A minibinder against a YkyB-like protein from Bacillota

The starting design is an 82-residue helical minibinder that lies against a YkyB-like protein from Bacillota, with its N-terminal loop running along a target strand. All structures here are modelled, and every effect on binding is a computed judgement of the modelled interface, not a measurement.

Target sequence: MRYLKQNELDLASRYLFLSMAITVIRQDRKHMEQGKFKIKEPYMEMLGKMELEARKERRELRKQMDQMKLQVVESGRNDSFTSFLFLAHGYEEKRNYFNPAIRKKVENILFELMRRSQRSVQHDDQQPKVSNGNGPQE

Starting binder sequence: SNPDIHFENQEDIRIILRFIIRKLEDYERRGRPSSDEMRAVLREVKVLLAKVRKQSNEPNLASAALATELYWRYAAAWRAAQ

Structure prediction before any mutation:
Amino acid sequence: MRYLKQNELDLASRYLFLSMAITVIRQDRKHMEQGKFKIKEPYMEMLGKMELEARKERRELRKQMDQMKLQVVESGRNDSFTSFLFLAHGYEEKRNYFNPAIRKKVENILFELMRRSQRSVQHDDQQPKVSNGNGPQE
Amino acid sequence: SNPDIHFENQEDIRIILRFIIRKLEDYERRGRPSSDEMRAVLREVKVLLAKVRKQSNEPNLASAALATELYWRYAAAWRAAQ
Repeated sequence: MRYLKQNELDLASRYLFLSMAITVIRQDRKHMEQGKFKIKEPYMEMLGKMELEARKERRELRKQMDQMKLQVVESGRNDSFTSFLFLAHGYEEKRNYFNPAIRKKVENILFELMRRSQRSVQHDDQQPKVSNGNGPQE
Repeated sequence: SNPDIHFENQEDIRIILRFIIRKLEDYERRGRPSSDEMRAVLREVKVLLAKVRKQSNEPNLASAALATELYWRYAAAWRAAQ
């Protein structure tokens, strides 16, 4: 096909916002390490698990994007909007996002990562049969 | 003017509408910011609302109408106070 396909755009979009989520987690871990907390280890452990999950998924997304020769790069930013250029097969598509919408997408990924770290407990309660789950975590 | 906004889904549209409503309500709560601030807020809100209405689908039209009504009330009140 001569255009970027919807599945290519979805894949690159996931990679983009997951990469931002990883940056946010790393920044929050740094700030929390330097902060004045009485007890911070549970929060640091949770953030560490979230980062590990996110990096595993990003590696898989990068492999798929490489196979498709698909890239996404930031093409412009101001206080209200950020634009990205999606590139594949000699074609390009520009998307301009409202910055608070980007923040919400990243926030939703962070919530998803928190839930994934607890998924084995949820699965035990409700699973009629065990799937392989990629359970996952070391 | 501003380029077209990409909306992935209706949540993106709702976020803009909520942002607009919050900006307008914040003006009322805090009283009158400077005239230059108010002019900037009105310009920003007008541009965002136009883009949202252009790209809204049916589920968001009522919220867009509410945000539009609040904008005109606020703009009229501000002009009357000048």

In the binder's loop, Asp4 and His6 hydrogen-bond to the target's Asn96, Pro3 rests on that same residue, and Ile5 lies against Phe81. Binder His6 and Glu8 both meet target Arg95 and Tyr97. From the binder's first helix, Asp12 forms a salt bridge with Lys105, while Ile15, Ile16 and Phe19 gather around the target's Phe98. Leu48, on the second helix, touches both target phenylalanines. Each variant changes the binder alone and is compared with the template, the best design up to that point.

The variant Ile15Trp/Ile16Leu is expected to be a much weaker binder. In the template, Ile15 fits among target Phe98, Pro100, Ala101 and Lys104, and Ile16 adjoins Phe98. The variant cannot be placed reliably on the target. Tryptophan may be too large for so enclosed a site, although the leucine could also contribute.

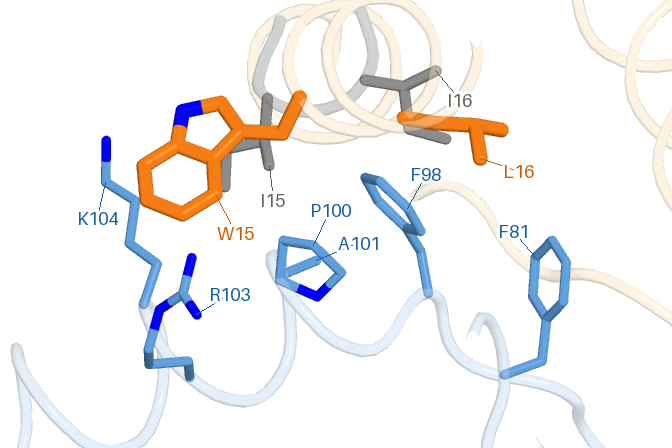
Ile15Trp/Ile16Leu near target Phe98, Pro100, Ala101 and Lys104, with old side chains in gray, new ones in orange and target residues in blue. Each close-up shows one of several predicted models, with close polar atoms joined by dashes; the text goes by what most predictions agree on, which may be fewer bonds.

Glu8Leu/Asp12Glu/Glu44Asp brings a large predicted loss. Leucine cannot reproduce the salt bridge from Glu8 to target Arg95 or its hydrogen bond to Tyr97, and glutamate lengthens the side chain that pairs with Lys105. Glu44, on the second helix, only grazes target Ser80. No dependable pose emerges, so disruption of the polar contacts is a plausible but unproven cause.

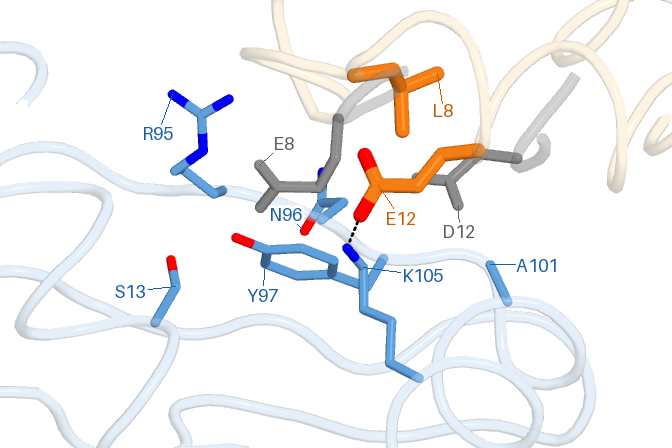
Glu8Leu and Asp12Glu beside target Arg95, Tyr97, Ala101 and Lys105.

With Ile15Tyr/Leu48Phe, predicted affinity is lower. Both changes put aromatic rings where smaller aliphatic side chains meet the target's Phe98, and the binder's position becomes uncertain. As with tryptophan, crowding at position 15 is a reasonable inference, but it cannot be separated from the change at 48.

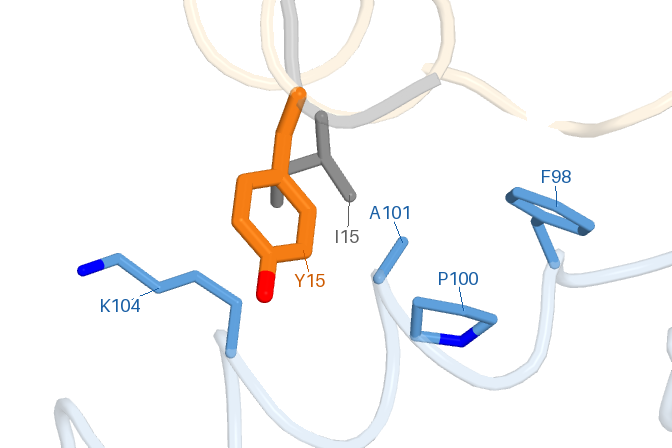
Ile15Tyr with target Phe98, Pro100, Ala101 and Lys104.

Ile5Tyr/Glu8Trp/Ile16Tyr gives a steep predicted loss. It enlarges the side chains facing target Phe81 and Phe98 and removes the charge facing Arg95. The model finds no convincing arrangement for the complex, and any of these changes could be responsible.

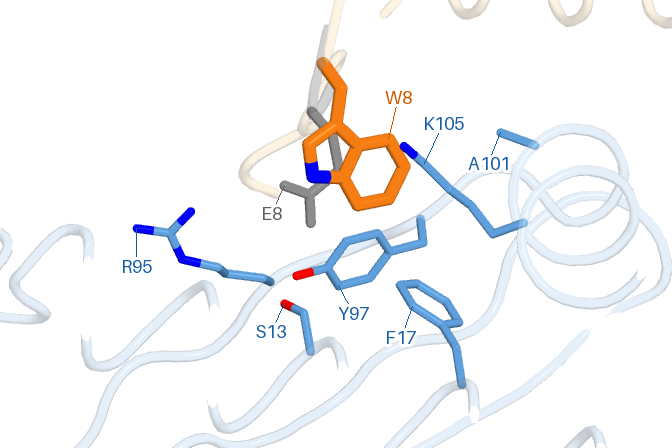
Glu8Trp among target Ser13, Phe17, Arg95, Tyr97 and Lys105.

Asp4Glu/Phe19Val is expected to be a weaker binder. Asp4 bonds to target Asn96 through its backbone, which glutamate could in principle also do, whereas valine has much less reach than the ring that lies on Phe98. This points tentatively to position 19, though there is no reliable pose to confirm it.

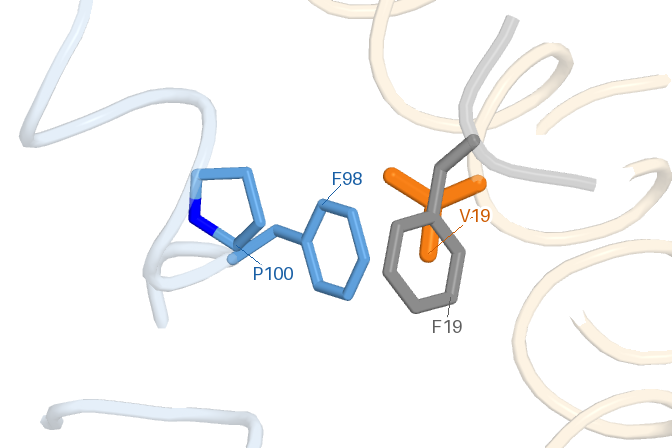
Phe19Val next to target Phe98 and Pro100.

For Ile16Asn/Leu48Ser, predicted affinity is far lower. Both original side chains provide nonpolar cover for target Phe98, and Leu48 also covers Phe81. Small polar replacements would be poor partners for these rings, which may be why the variant has no well-defined place on the target.

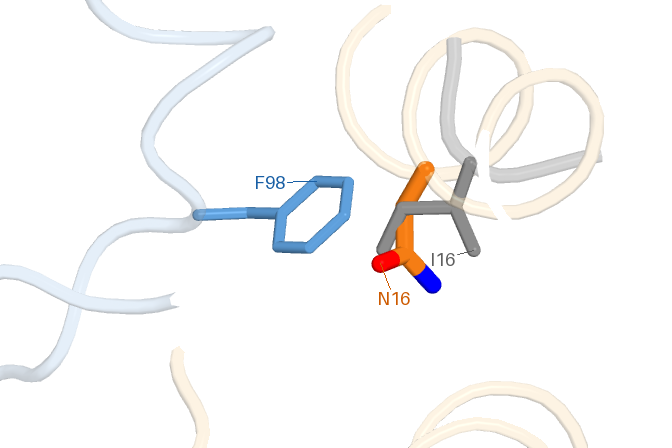
Ile16Asn facing target Phe98.

A large predicted loss accompanies Ile5Thr/Glu11Lys. Threonine keeps the branching of Ile5 but offers target Phe81 less hydrocarbon. Glu11, on the first helix, just brushes Lys104, so a lysine there would bring like charges together. The pose is too uncertain to distinguish poorer packing from repulsion.

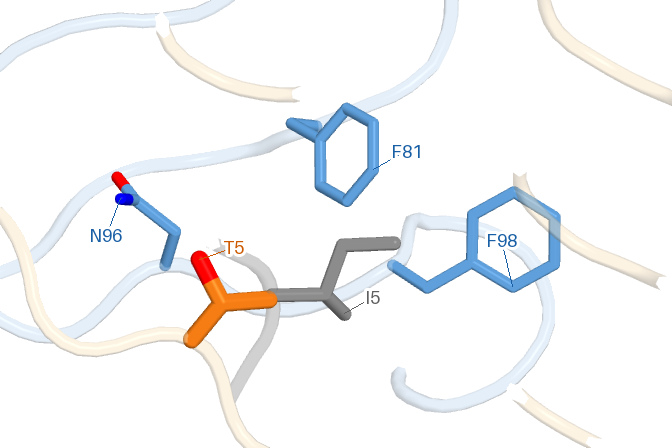
Ile5Thr near target Phe81, Asn96 and Phe98.

Asp4Ser/Phe19Gln lowers the predicted affinity. Serine retains the backbone that bonds to target Asn96, while glutamine removes the ring beside Phe98. Again the complex is poorly defined. The result resembles that of Asp4Glu/Phe19Val, but because both variants alter the same positions, neither shows which matters.

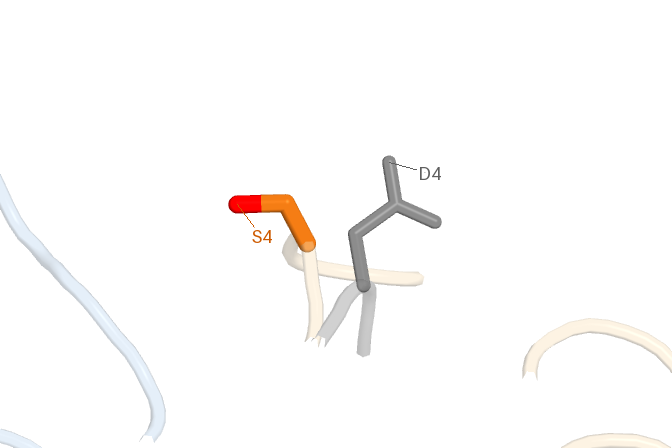
Asp4Ser, with no target residue close enough to be drawn.

Ile16Phe is expected to be a stronger binder. The new side chain lies against target Phe98, just as isoleucine did, and since it is the only change the gain belongs to it. A broader nonpolar face probably covers the target ring better. This variant becomes the template.

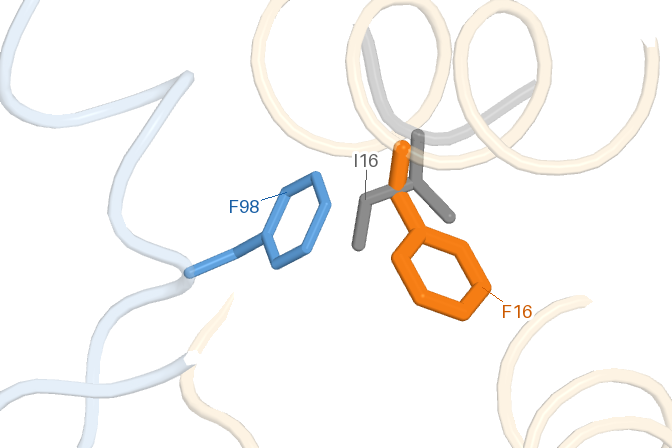
Ile16Phe against target Phe98.

Pro3Phe/Pro59Leu yields a predicted gain. In the template, Pro3 only skims target Asn96, whereas Phe3 lies on both Asn96 and Phe81. The backbone hydrogen bond from Asp4 to Asn96 returns, Glu8 settles against Lys105, and Phe16 now reaches Phe81. Loop position 59 makes no lasting target contact with either side chain, so the new ring is the likelier cause, though an indirect effect of leucine remains possible. Both changes are carried forward.

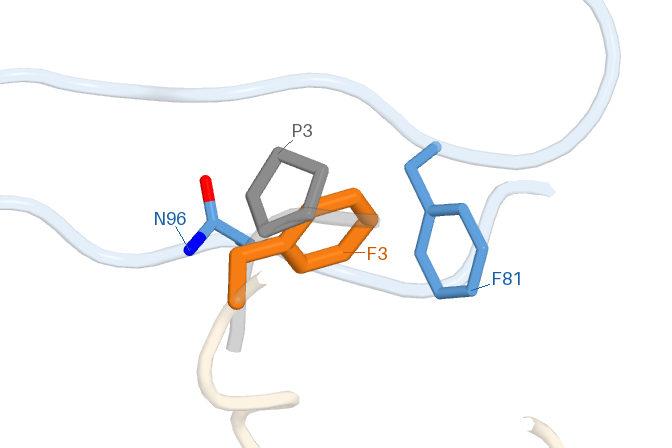
Pro3Phe with target Phe81 and Asn96.

Predicted affinity is lower for Phe3Asn/Asp4Tyr. Asn3 gives up the contacts with target Phe81 and Asn96, and binder Glu11 slips away from Lys104. Tyr4 keeps the backbone bond to Asn96, showing that this bond does not require aspartate. The missing ring at position 3 is the more evident explanation.

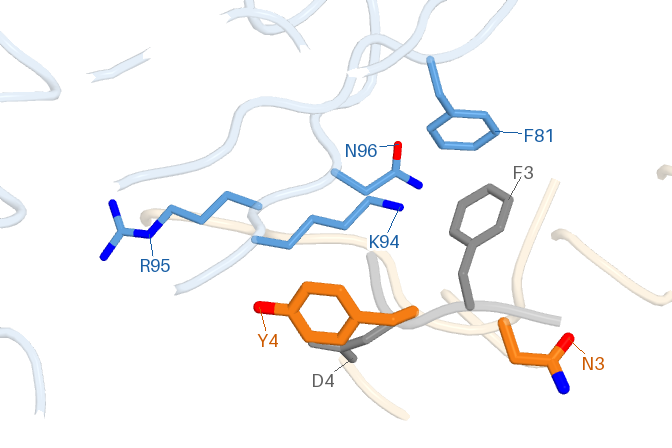
Phe3Asn/Asp4Tyr near target Phe81, Arg95 and Asn96.

Phe3Val/Ile5Tyr is expected to be a far weaker binder. Val3 leaves target Phe81 and scarcely reaches Asn96, while Tyr5 still meets Phe81. The bond from Asp4 to Asn96 disappears, as does the packing of Glu8 on Lys105 and of Asp12 on Ala101. Moving bulk from position 3 to position 5 appears to unsettle the loop and the start of the helix.

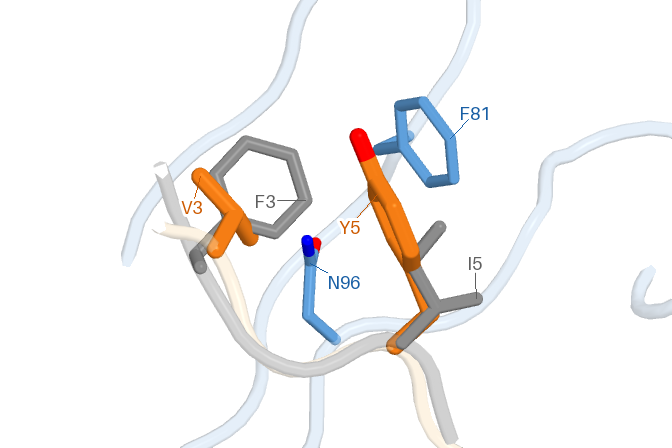
Phe3Val/Ile5Tyr beside target Phe81 and Asn96.

Glu8Gln/Glu11Asp/Tyr71Asn produces a large predicted loss. Glu8 forms salt bridges with target Arg95 and Lys105 and a hydrogen bond with Tyr97, but neutral Gln8 holds only to Lys105. The shorter Asp11 no longer reaches Lys104. On the third helix, Asn71 loses the contact that tyrosine made with Phe81, and binder Phe16 also leaves that ring. Polar and nonpolar contacts thus erode together, and their shares cannot be separated.

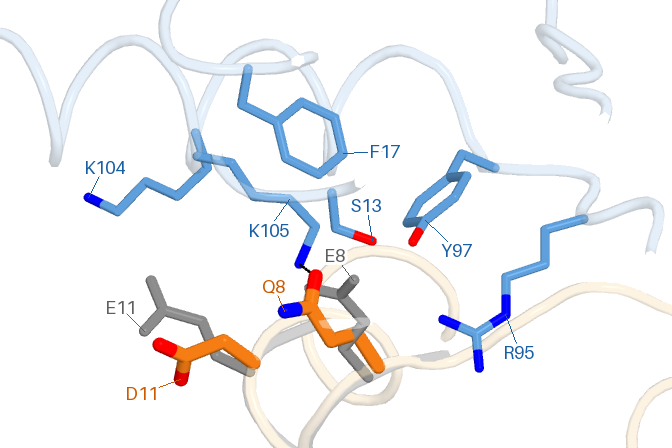
Glu8Gln and Glu11Asp with target Arg95, Tyr97, Lys104 and Lys105.

With Phe16Ile/Phe19His/Ser34Leu, predicted affinity is higher. The restored Ile16 keeps target Phe98 but lets go of Phe81, His19 takes over the ring contact with Phe98, and loop position 34 stays clear of the target. Binder Tyr71 gains a hydrogen bond to Ser80 and Trp72 comes onto Phe81, while Glu8 and Asp12 lose their packing on Lys105 and Ala101 respectively. Smaller side chains on the first helix may let the third helix approach more closely. Since Phe16 was favorable on its own earlier, its value may depend on its neighbors. All three changes enter the template.

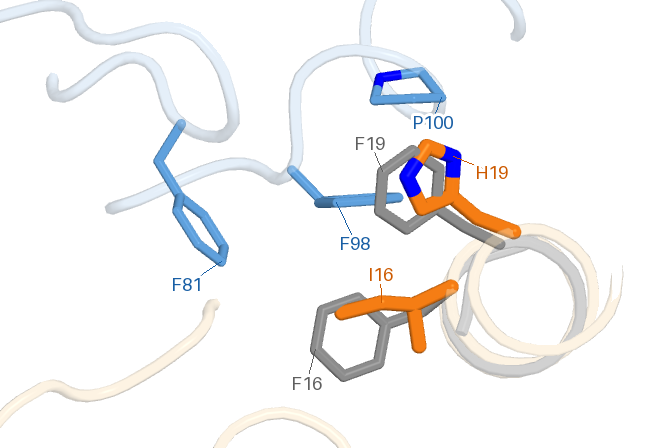
Phe16Ile and Phe19His near target Phe81, Phe98 and Pro100.

Glu8Phe/Tyr71Phe leaves predicted affinity about the same. Phe8 trades the salt bridges and hydrogen bond of glutamate for packing on target Ser13, Phe17, Tyr97 and Lys105. Phe71 keeps Phe81 but loses Phe98 and, lacking a hydroxyl, the bond to Ser80. Elsewhere, His6 adds a hydrogen bond to the Asn96 backbone, Asp12 regains Ala101, and Ile16 meets Phe81 as Trp72 leaves it. New contacts seem to offset the lost ones, so a charge at position 8 is not indispensable in this setting. The template is retained.

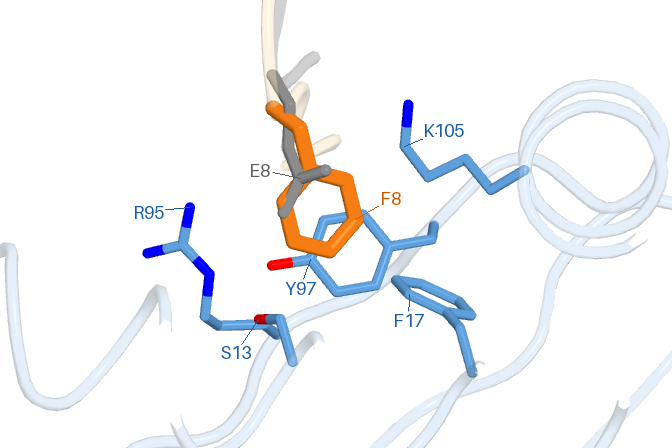
Glu8Phe among target Ser13, Phe17, Arg95, Tyr97 and Lys105.

For Phe3Val/Asp12Ser/Tyr71Leu the predicted loss is large. The changes remove the rings at positions 3 and 71 from around target Phe81, along with the hydroxyl bonded to Ser80 and the charge that Asp12 offers Lys105. With several supports withdrawn at once, no trustworthy pose remains and no single cause can be named.

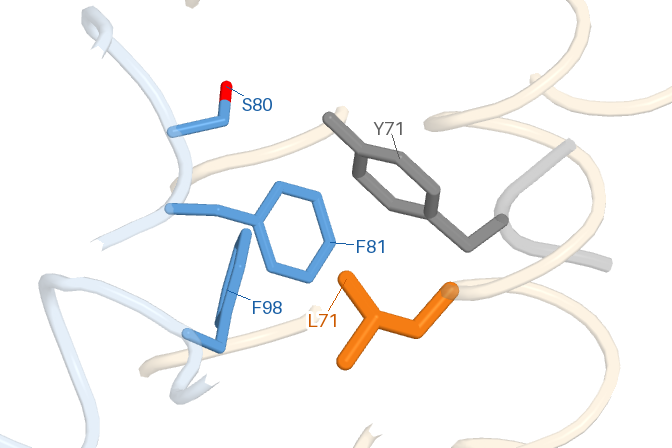
Tyr71Leu near target Ser80, Phe81 and Phe98.

Gln10Ala/Ala62Glu is expected to be a stronger binder. Neither position, on the first and third helices respectively, makes steady contact with the target before or after, although binder Ile16 extends its packing to Phe81. The contacts do little to explain the gain, which may arise within the binder, since alanine generally favors helices. The pair is carried forward.

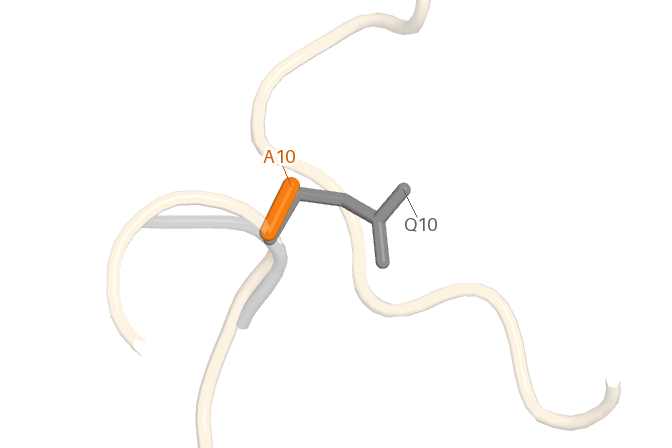
Gln10Ala, which has no target residue near enough to be shown.

Predicted affinity is much lower with Asp12Asn/Tyr71Asp. Asparagine cannot form the salt bridge to target Lys105, and aspartate puts a short, charged side chain where tyrosine lay on Phe81 and bonded to Ser80. The binder's placement becomes unreliable. Either change could be costly, and the template stands.

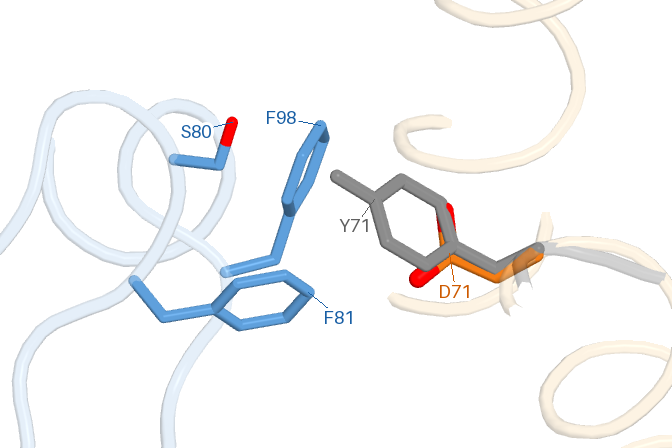
Tyr71Asp with target Ser80, Phe81 and Phe98, the variant being laid onto the earlier design's pose.

The best design overall carries Pro3Phe/Gln10Ala/Phe19His/Ser34Leu/Pro59Leu/Ala62Glu, with position 16 back at isoleucine. Its interface is modelled with confidence, and it is expected to be a much stronger binder than the starting design.

Final binder sequence: SNFDIHFENAEDIRIILRHIIRKLEDYERRGRPLSDEMRAVLREVKVLLAKVRKQSNELNLESAALATELYWRYAAAWRAAQ

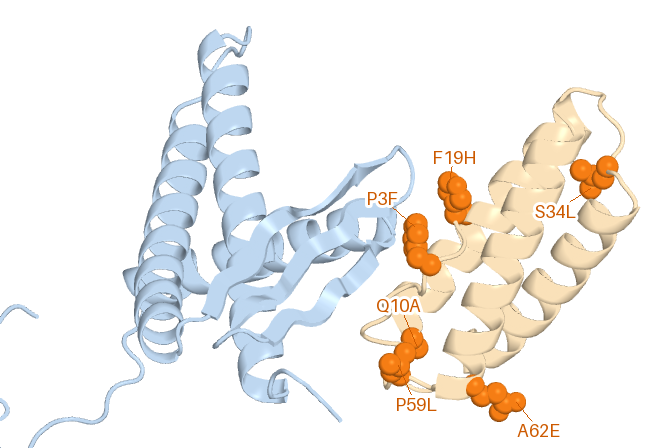
The whole final complex, with the target in pale blue, the binder in pale orange and side chains that differ from the start as orange spheres.

The predictions favor a binder that covers the target's Phe81 and Phe98 while pairing its loop backbone, at positions 4 and 6, with Asn96. Around Phe81 they favor an aromatic ring at binder position 3, isoleucine at 5, and Tyr71 and Trp72 from the third helix. Phenylalanine appears tolerable at 71, though tyrosine adds a bond to Ser80. Around Phe98 they favor compact isoleucine at 15, isoleucine or phenylalanine at 16 according to the neighbors, and a ring such as histidine at 19. Near the target's Lys105 they favor aspartate at 12 and glutamate at 8, which also bonds to Tyr97, with phenylalanine a possible alternative at 8.

The predictions disfavor bulky rings at 15, tyrosine or threonine at 5, small side chains at 3, nonaromatic ones at 19 and 71, a small polar one at 16, loss of the charge at 12, and a lysine facing the target's Lys104. Each of these was tested alongside other changes, so they are cautions drawn from combinations and not isolated effects.